Researcher: The target is a bacterial DUF4143 domain-containing protein: MISRYGKTNEKILSPKKVYVADLGIKNLFTGFRDKGSSFENYVYTKIKNKDPHYIYENGIEIDFITSDKTIIEVKYNSDFNAKQKALFESFSENEKIIIKNIHDIEMLNN

The starting nanobody, numbered sequentially, is: QVQLVESGGSLVQPGGSLRLSCAASGRTLSNYSVGWFRQAPGKEREFVAAITVSTGVTNYADSAKGRFTLSRDNTKNTVYLQMNSLKPDDTAVYYCAALERNALYRRESRYAYWGQGTQVTVSS

The two are predicted to dock like this:
């Protein structure tokens, strides 16, 4: 479960996002109707020890920001739309990672 | 495997504009992120901006935001840095760097390939 990124009130008062703590890698690729959501959950399992939060501004969501202020967006068979791209780009002091496939997971080991 | 060559650096007046090019050979940049860094005399090299070539998504340093714009031309295997409203503090050697990852890193140690640099001088 992760809270919204922000000041204490934003963290406490905003909805939590729920992820499965243990997800087999084969399940990500073999049959879920929503493969994008399963892949996002797999990314969560790789960063759960880095105090991840979600970013939410004006109806637009970015998947994760970790304790070291790295912003991570998961894009399984999808692309940024203009609004999400603008929000993602608005953060100027952050490392940024785009995870498009299982090979990109290697970037999370730092 | 990929070689990078910067070009377009010159002497310009304050308030002027300049477009730098980072041309790649050996491999296409389609799976790369390209970053621009700069180093002024007596200072450490600093991050300016980065772009993921496949998505066009960018990351700008605060000093560049609103004044500098990244773009790409995949037919020429080239990334451009358009610099507007130039100030004397922008005087530096500008380097492009590349990484075969979908990442917009600010840290120079993350980038695997580097050009030789192009000098930009902003002087009245």
């Amino acid at each position: 479960m992760i809270s919204r990124y922000g000041k204490t009130n934003e963290k406490i008062l905003s909805p939590k996002k729920v992820y499965v703590a243990d997800l087999g890698i084969k399940n990500l690729f073999t049959g879920f109707r929503d493969k994008g959501s399963s892949f996002e959950n797999y990314v969560y399992t790789k960063i759960k020890n880095k105090d991840p939060h979600y970013i939410y501004e004006n109806g637009i969501e970015i998947d994760f920001i970790t304790s070291d202020k790295t912003i991570i967006e998961v894009k399984y068979n999808s692309d940024f739309n203009a609004k999400q791209k603008a929000l993602f780009e608005s953060f100027s002091e952050n490392e940024k990672i785009i995870i498009k496939n299982i090979h990109d997971i290697e970037m999370l080991n730092n | 495997q990929v070689q990078l060559v910067e070009s377009g650096g010159s002497l310009v007046q304050p308030g002027g504009s300049l477009r730098l090019s980072c041309a790649a050979s050996g491999r296409t940049l389609s799976n790369y992120s390209v970053g621009w860094f700069r180093q002024a005399p007596g200072k450490e090299r600093e991050f300016v901006a980065a772009i993921t070539v496949s998505t066009g998504v960018t990351n700008y340093a605060d000093s560049a935001k609103g004044r500098f714009t990244l773009s790409r031309d995949n037919t020429k295997n080239t990334v451009y840095l358009q610099m507007n409203s130039l100030k004397p503090d922008d005087t530096a050697v500008y380097y492009c760097a590349a990484l075969e990852r979908n990442a917009l890193y600010r840290r120079e140690s993350r980038y695997a390939y580097w050009g030789q640099g192009t000098q930009v001088t902003v002087s009245s």

Modeller: All structures and binding effects here come from computational prediction, not laboratory measurement.

Researcher: The first step changes binder Thr58 to Ser, Tyr105 to Lys and Arg110 to Gly. On the target, the threonine hydrogen-bonds to Glu89, the tyrosine rests against Glu95 and Ile97, and the arginine grazes Asn110.

Modeller: Together they are predicted to impair binding. Ser58 keeps only its backbone bond, and Lys105 replaces binder Arg107 as the salt-bridge partner of target Glu95. Lost packing and hydrogen bonding may both contribute.

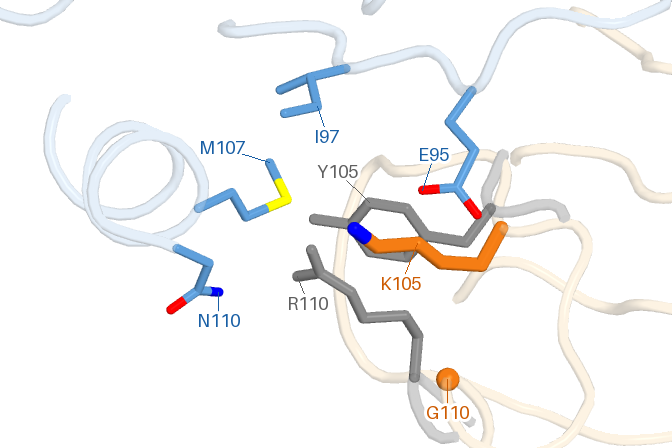
Tyr105 to Lys and Arg110 to Gly, with old side chains gray, new ones orange, and target residues including Glu95 and Asn110 blue. Each close-up shows one of several predicted models, with close polar atoms joined by dashes; the description keeps to bonds found in a majority of the models.

Researcher: What about Arg101 to Ser, Leu104 to Pro and Arg107 to Ala? The arginines pair with target Glu106 and Glu95, and the leucine bonds backbone to backbone with target Lys96.

Modeller: The modelled interface deteriorates sharply, and no reliable placement emerges. Proline lacks an amide hydrogen and may disrupt the backbone pairing, though two charges also disappear.

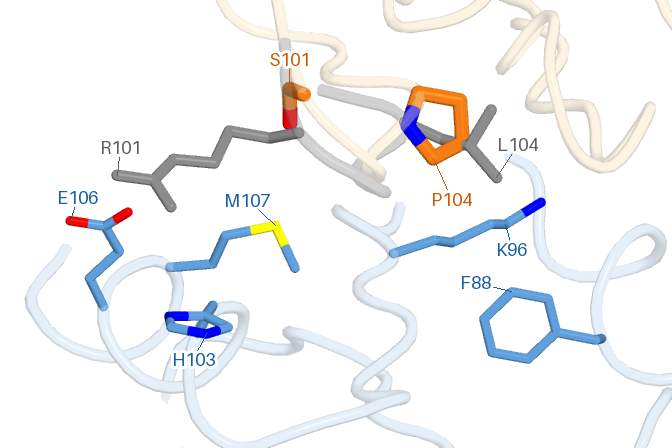
Leu104 to Pro and Arg101 to Ser, with target Lys96 and Glu106.

Researcher: And Asn59 to Tyr, Leu104 to Tyr and Arg107 to Gln? Asn59 hydrogen-bonds to target Asn94 and Lys96; the others meet target Lys96 and Glu95.

Modeller: This is expected to be a much weaker binder. Both tyrosines contact target Lys96, but Gln107 hardly reaches Glu95, and binder Arg101 loses its salt bridge. Crowding or lost charge pairing could be responsible.

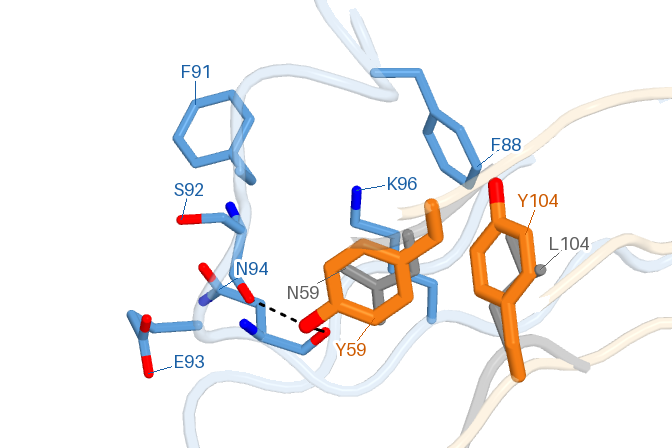
Asn59 to Tyr and Leu104 to Tyr, with target Ser92, Asn94 and Lys96.

Researcher: Take Asn102 to Tyr alone. The asparagine pairs with target Ile98's backbone and hydrogen-bonds to target Asp104.

Modeller: Predicted binding is about unchanged, so the parent stays. The backbone bond survives, and the ring lies against target Ile98, Lys100 and Asp104, perhaps offsetting the lost polar bond.

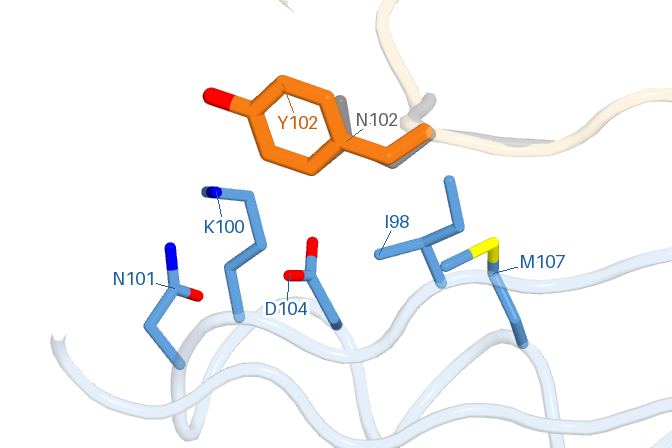
Asn102 to Tyr, with target Ile98, Lys100 and Asp104.

Researcher: How do Arg101 to Gln, Ala103 to Asn and Tyr105 to Leu fare? On the target, the arginine contacts Glu106 and Met107, the alanine skims Lys96, Ile97 and Met107, and the tyrosine covers Glu95 and Ile97.

Modeller: They are predicted to diminish binding. Asn103 settles against target Met107, but Gln101 forms no salt bridge and Leu105 retains only target Ile97. No single mutation can be blamed.

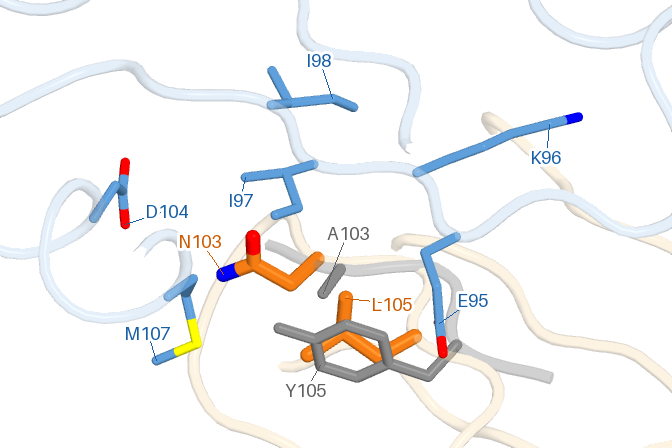
Tyr105 to Leu and Ala103 to Asn, with target Glu95, Ile97 and Met107.

Researcher: What if only Arg101, beside target Glu106 and Met107, changes to Pro?

Modeller: The modelled interface deteriorates. Proline still touches Met107 but cannot pair with Glu106, and its rigid backbone may suit this loop poorly.

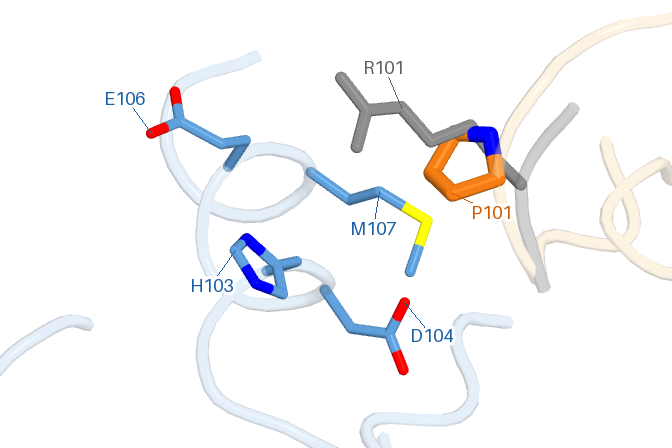
Arg101 to Pro, with target Glu106 and Met107.

Researcher: Consider Leu104 to Tyr, Arg106 to Leu and Arg110 to Leu. Arg106 spans target Ser92 through Glu95, salt-bridging Glu93; the others meet target Lys96 and, faintly, Asn110.

Modeller: Binding is predicted to diminish greatly. Leu106 loses the salt bridge and the Ser92 bond, while Tyr104 keeps its backbone pairing. Binder Asn59 no longer packs against target Lys96, so the ring may be crowding it.

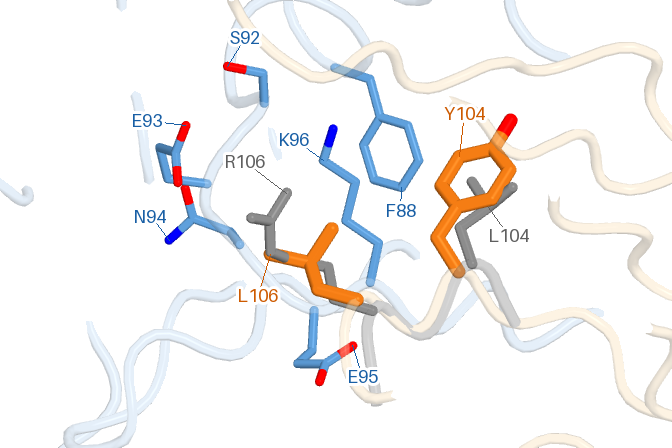
Arg106 to Leu and Leu104 to Tyr, with target Glu93, Glu95 and Lys96.

Researcher: Next come Val57 to Ile, Ala103 to Gln and Arg106 to His. Val57 nestles among target Phe80, Lys85, Phe88 and Ile98, Ala103 makes little contact, and Arg106 pairs with target Glu93.

Modeller: A far weaker binder is expected. Ile57 keeps its neighbours and Gln103 reaches target Ile97 and Met107, but the salt bridge goes, as do hydrogen bonds from binder Asp62 and Lys65. Added bulk might shift the fit.

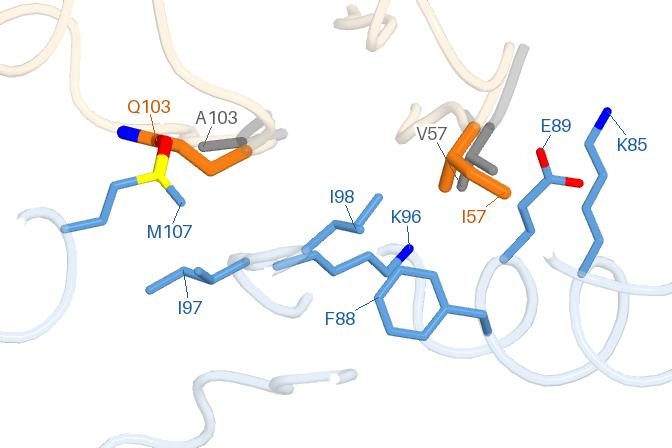
Val57 to Ile and Ala103 to Gln, with target Phe88, Ile97 and Met107.

Researcher: What does Gly56 to Val do? The glycine only brushes target Lys85 and Glu89.

Modeller: It is predicted to improve binding, and this design becomes the parent. Val56's backbone hydrogen-bonds to target Lys85, and binder Arg107 gains a backbone bond to target Glu95, although some other contacts lapse. Valine is less flexible than glycine and may steady CDR2.

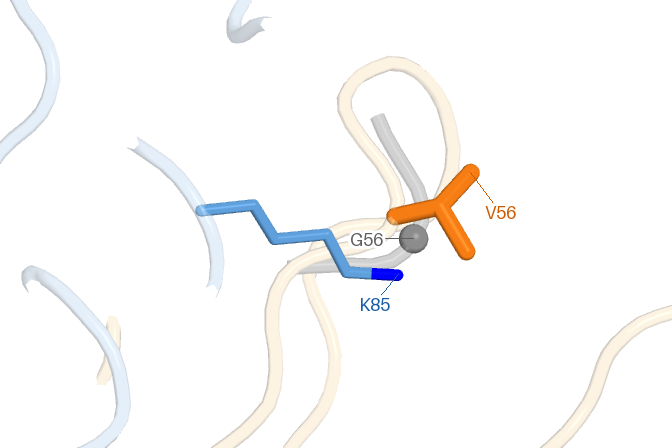
Gly56 to Val, with target Lys85.

Researcher: And Tyr105 to Asp, where the ring lies against target Glu95 and Ile97?

Modeller: That is predicted to impair binding severely. Asp105 loses the Ile97 contact and puts a negative charge beside Glu95, making repulsion the likely cause.

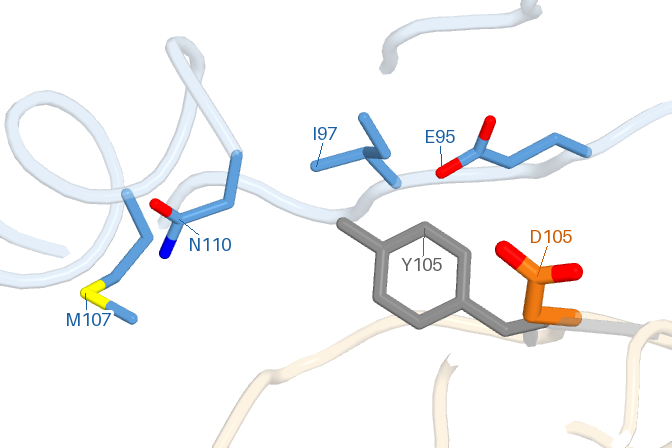
Tyr105 to Asp, with target Glu95 and Ile97.

Researcher: How about Tyr105 to Phe, starting from those same contacts?

Modeller: The modelled interface holds level, and the parent stays. Phenylalanine covers both target residues, suggesting the hydroxyl is dispensable.

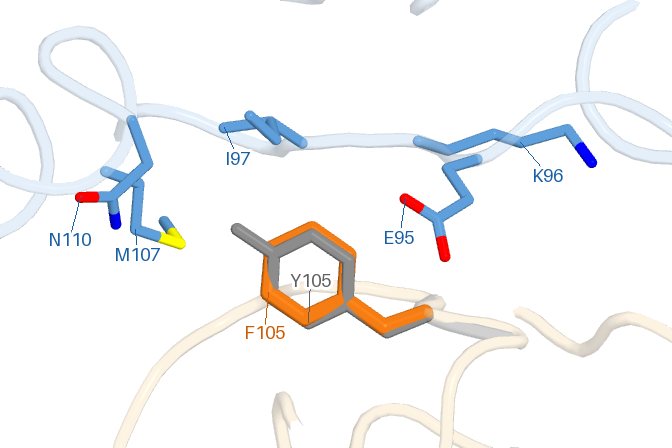
Tyr105 to Phe, with target Glu95 and Ile97.

Researcher: This step combines Asn59 to Tyr, Asn102 to Arg and Leu104 to Trp. Asn59 bonds to target Ser92, Asn94 and Lys96; the others pair with the target backbone at Ile98 and Lys96.

Modeller: It is expected to be a much weaker binder. No dependable arrangement is predicted, so contacts cannot explain it, but three larger side chains may overcrowd the target strand.

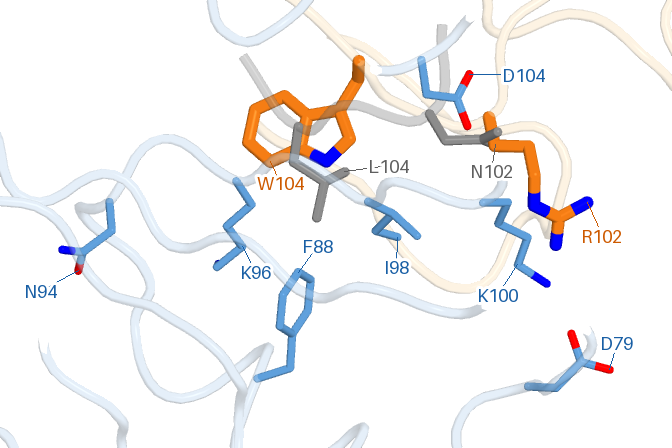
Asn102 to Arg and Leu104 to Trp, with target Lys96, Ile98 and Lys100.

Researcher: What happens with Tyr105 to Ser, again beside target Glu95 and Ile97?

Modeller: Predicted binding hardly moves, and the mutation is not kept. Serine hydrogen-bonds to Glu95, possibly compensating for the ring. That points to charge, more than size, as aspartate's problem.

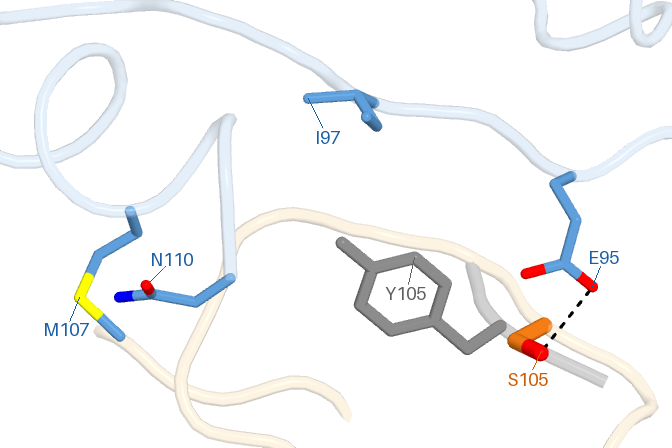
Tyr105 to Ser, with target Glu95 and Ile97.

Researcher: And Arg110 to Tyr? The arginine just skims target Glu95 and Asn110.

Modeller: Similar binding is expected, so the parent stands. Tyrosine merely grazes Glu95; this position seems peripheral.

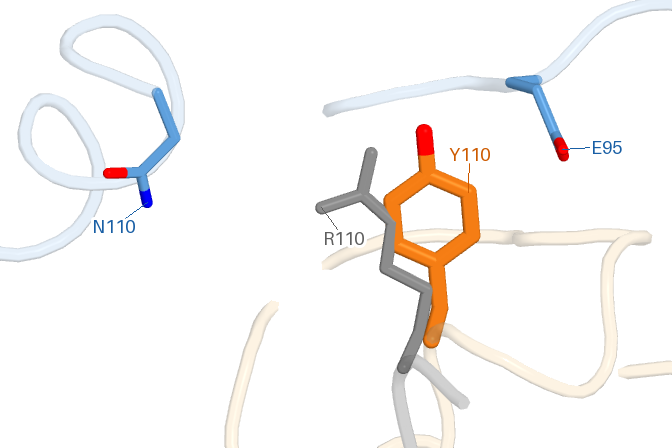
Arg110 to Tyr, with target Glu95 and Asn110.

Researcher: What about Arg106 to Asn? The arginine bonds to target Ser92 and Glu95 and salt-bridges Glu93.

Modeller: The modelled interface is about as good, leaving the parent unchanged. Asn106 keeps the backbone bond to Glu95 and adds a bond to Glu93's backbone. The salt bridge appears optional, so its loss alone may not explain the earlier combinations.

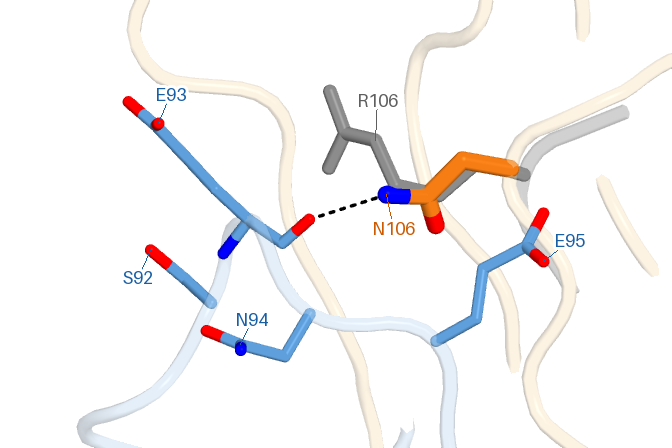
Arg106 to Asn, with target Glu93 and Glu95.

Researcher: Take Val57 to Tyr, Ala103 to Glu and Arg106 to His. On the target, the valine contacts Phe80, Lys85 and Phe88, the alanine sits near Ile97, and the arginine pairs with Glu93.

Modeller: These are predicted to diminish binding drastically, with no trustworthy docked structure. Tyrosine may be too large for valine's niche, though this step cannot isolate that.

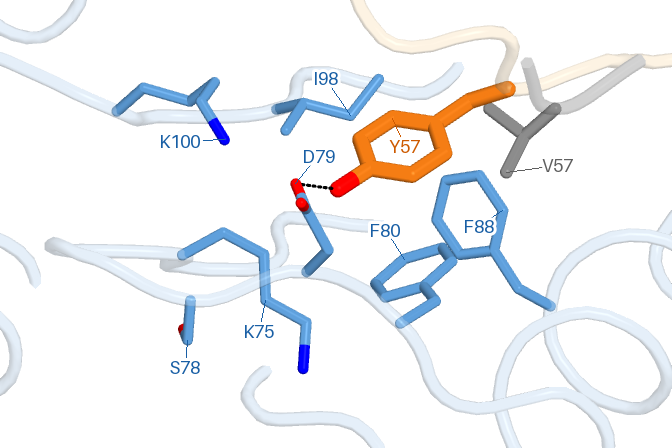
Val57 to Tyr, with target Phe80, Phe88 and Ile98.

Researcher: And Arg101 to Gly, Asn102 to Tyr and Tyr105 to Phe? On the target, the arginine engages His103, Glu106 and Met107, the asparagine Ile98, and the tyrosine Glu95 and Ile97.

Modeller: The combination is predicted to boost binding and is carried forward. Gly101 makes scant contact, Tyr102 keeps its backbone bond while adding packing against target Lys100 and Asp104, and Phe105 preserves the old ring's contacts. Both aromatic mutations are neutral alone, so glycine may let the loop seat them better, but its effect is not isolated.

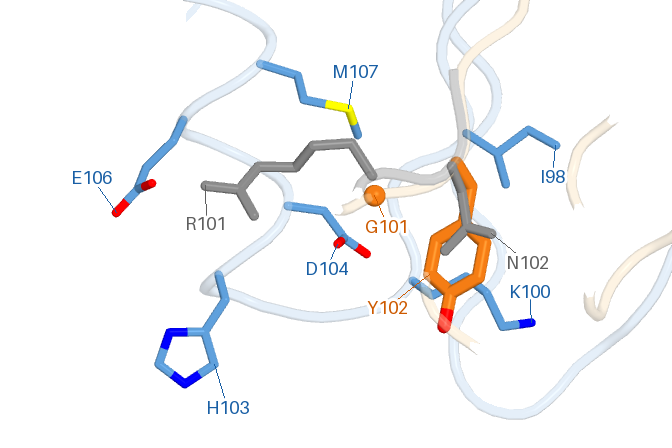
Asn102 to Tyr and Arg101 to Gly, with target Ile98, Lys100, Asp104 and Met107.

Researcher: Which design comes out best overall?

Modeller: The one carrying Gly56 to Val, Arg101 to Gly, Asn102 to Tyr and Tyr105 to Phe. Its interface is confidently modelled, and it is expected to be a much stronger binder than the start: QVQLVESGGSLVQPGGSLRLSCAASGRTLSNYSVGWFRQAPGKEREFVAAITVSTVVTNYADSAKGRFTLSRDNTKNTVYLQMNSLKPDDTAVYYCAALEGYALFRRESRYAYWGQGTQVTVSS

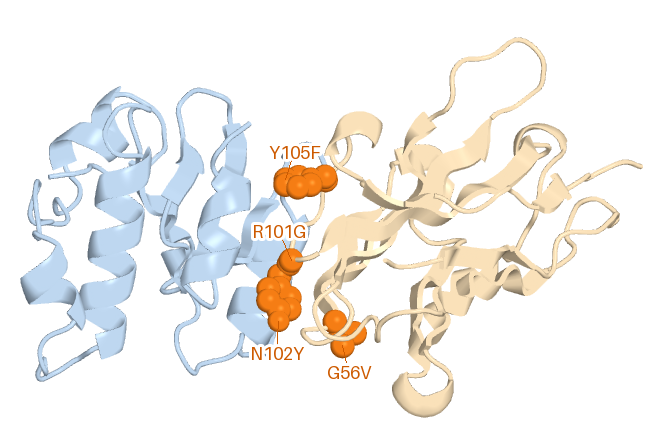
The final complex, with target pale blue, binder pale orange and mutated side chains as orange spheres.

Researcher: What does this target want from a binder?

Modeller: The predictions favor a CDR3 whose backbone at positions 102, 104, 106 and 107 hydrogen-bonds along target Glu95 to Ile98. Binder Tyr102 suits this alongside Gly101, with small Ala103 against target Ile97, Leu104 against target Lys96 and positive Arg107 beside target Glu95. Binder position 105 accepts Phe, Tyr or Ser, and 106 accepts Arg or Asn.

In CDR2, they favor Val56, compact hydrophobic Val57 against target Phe80 and Phe88, and polar Thr58 and Asn59 bonding to target Glu89 and Ser92.

They disfavor a negative charge at binder position 105 and proline at 101. Larger residues at 57, 59, 103 or 104, and proline at 104, also look risky, though that evidence comes only from combined mutations.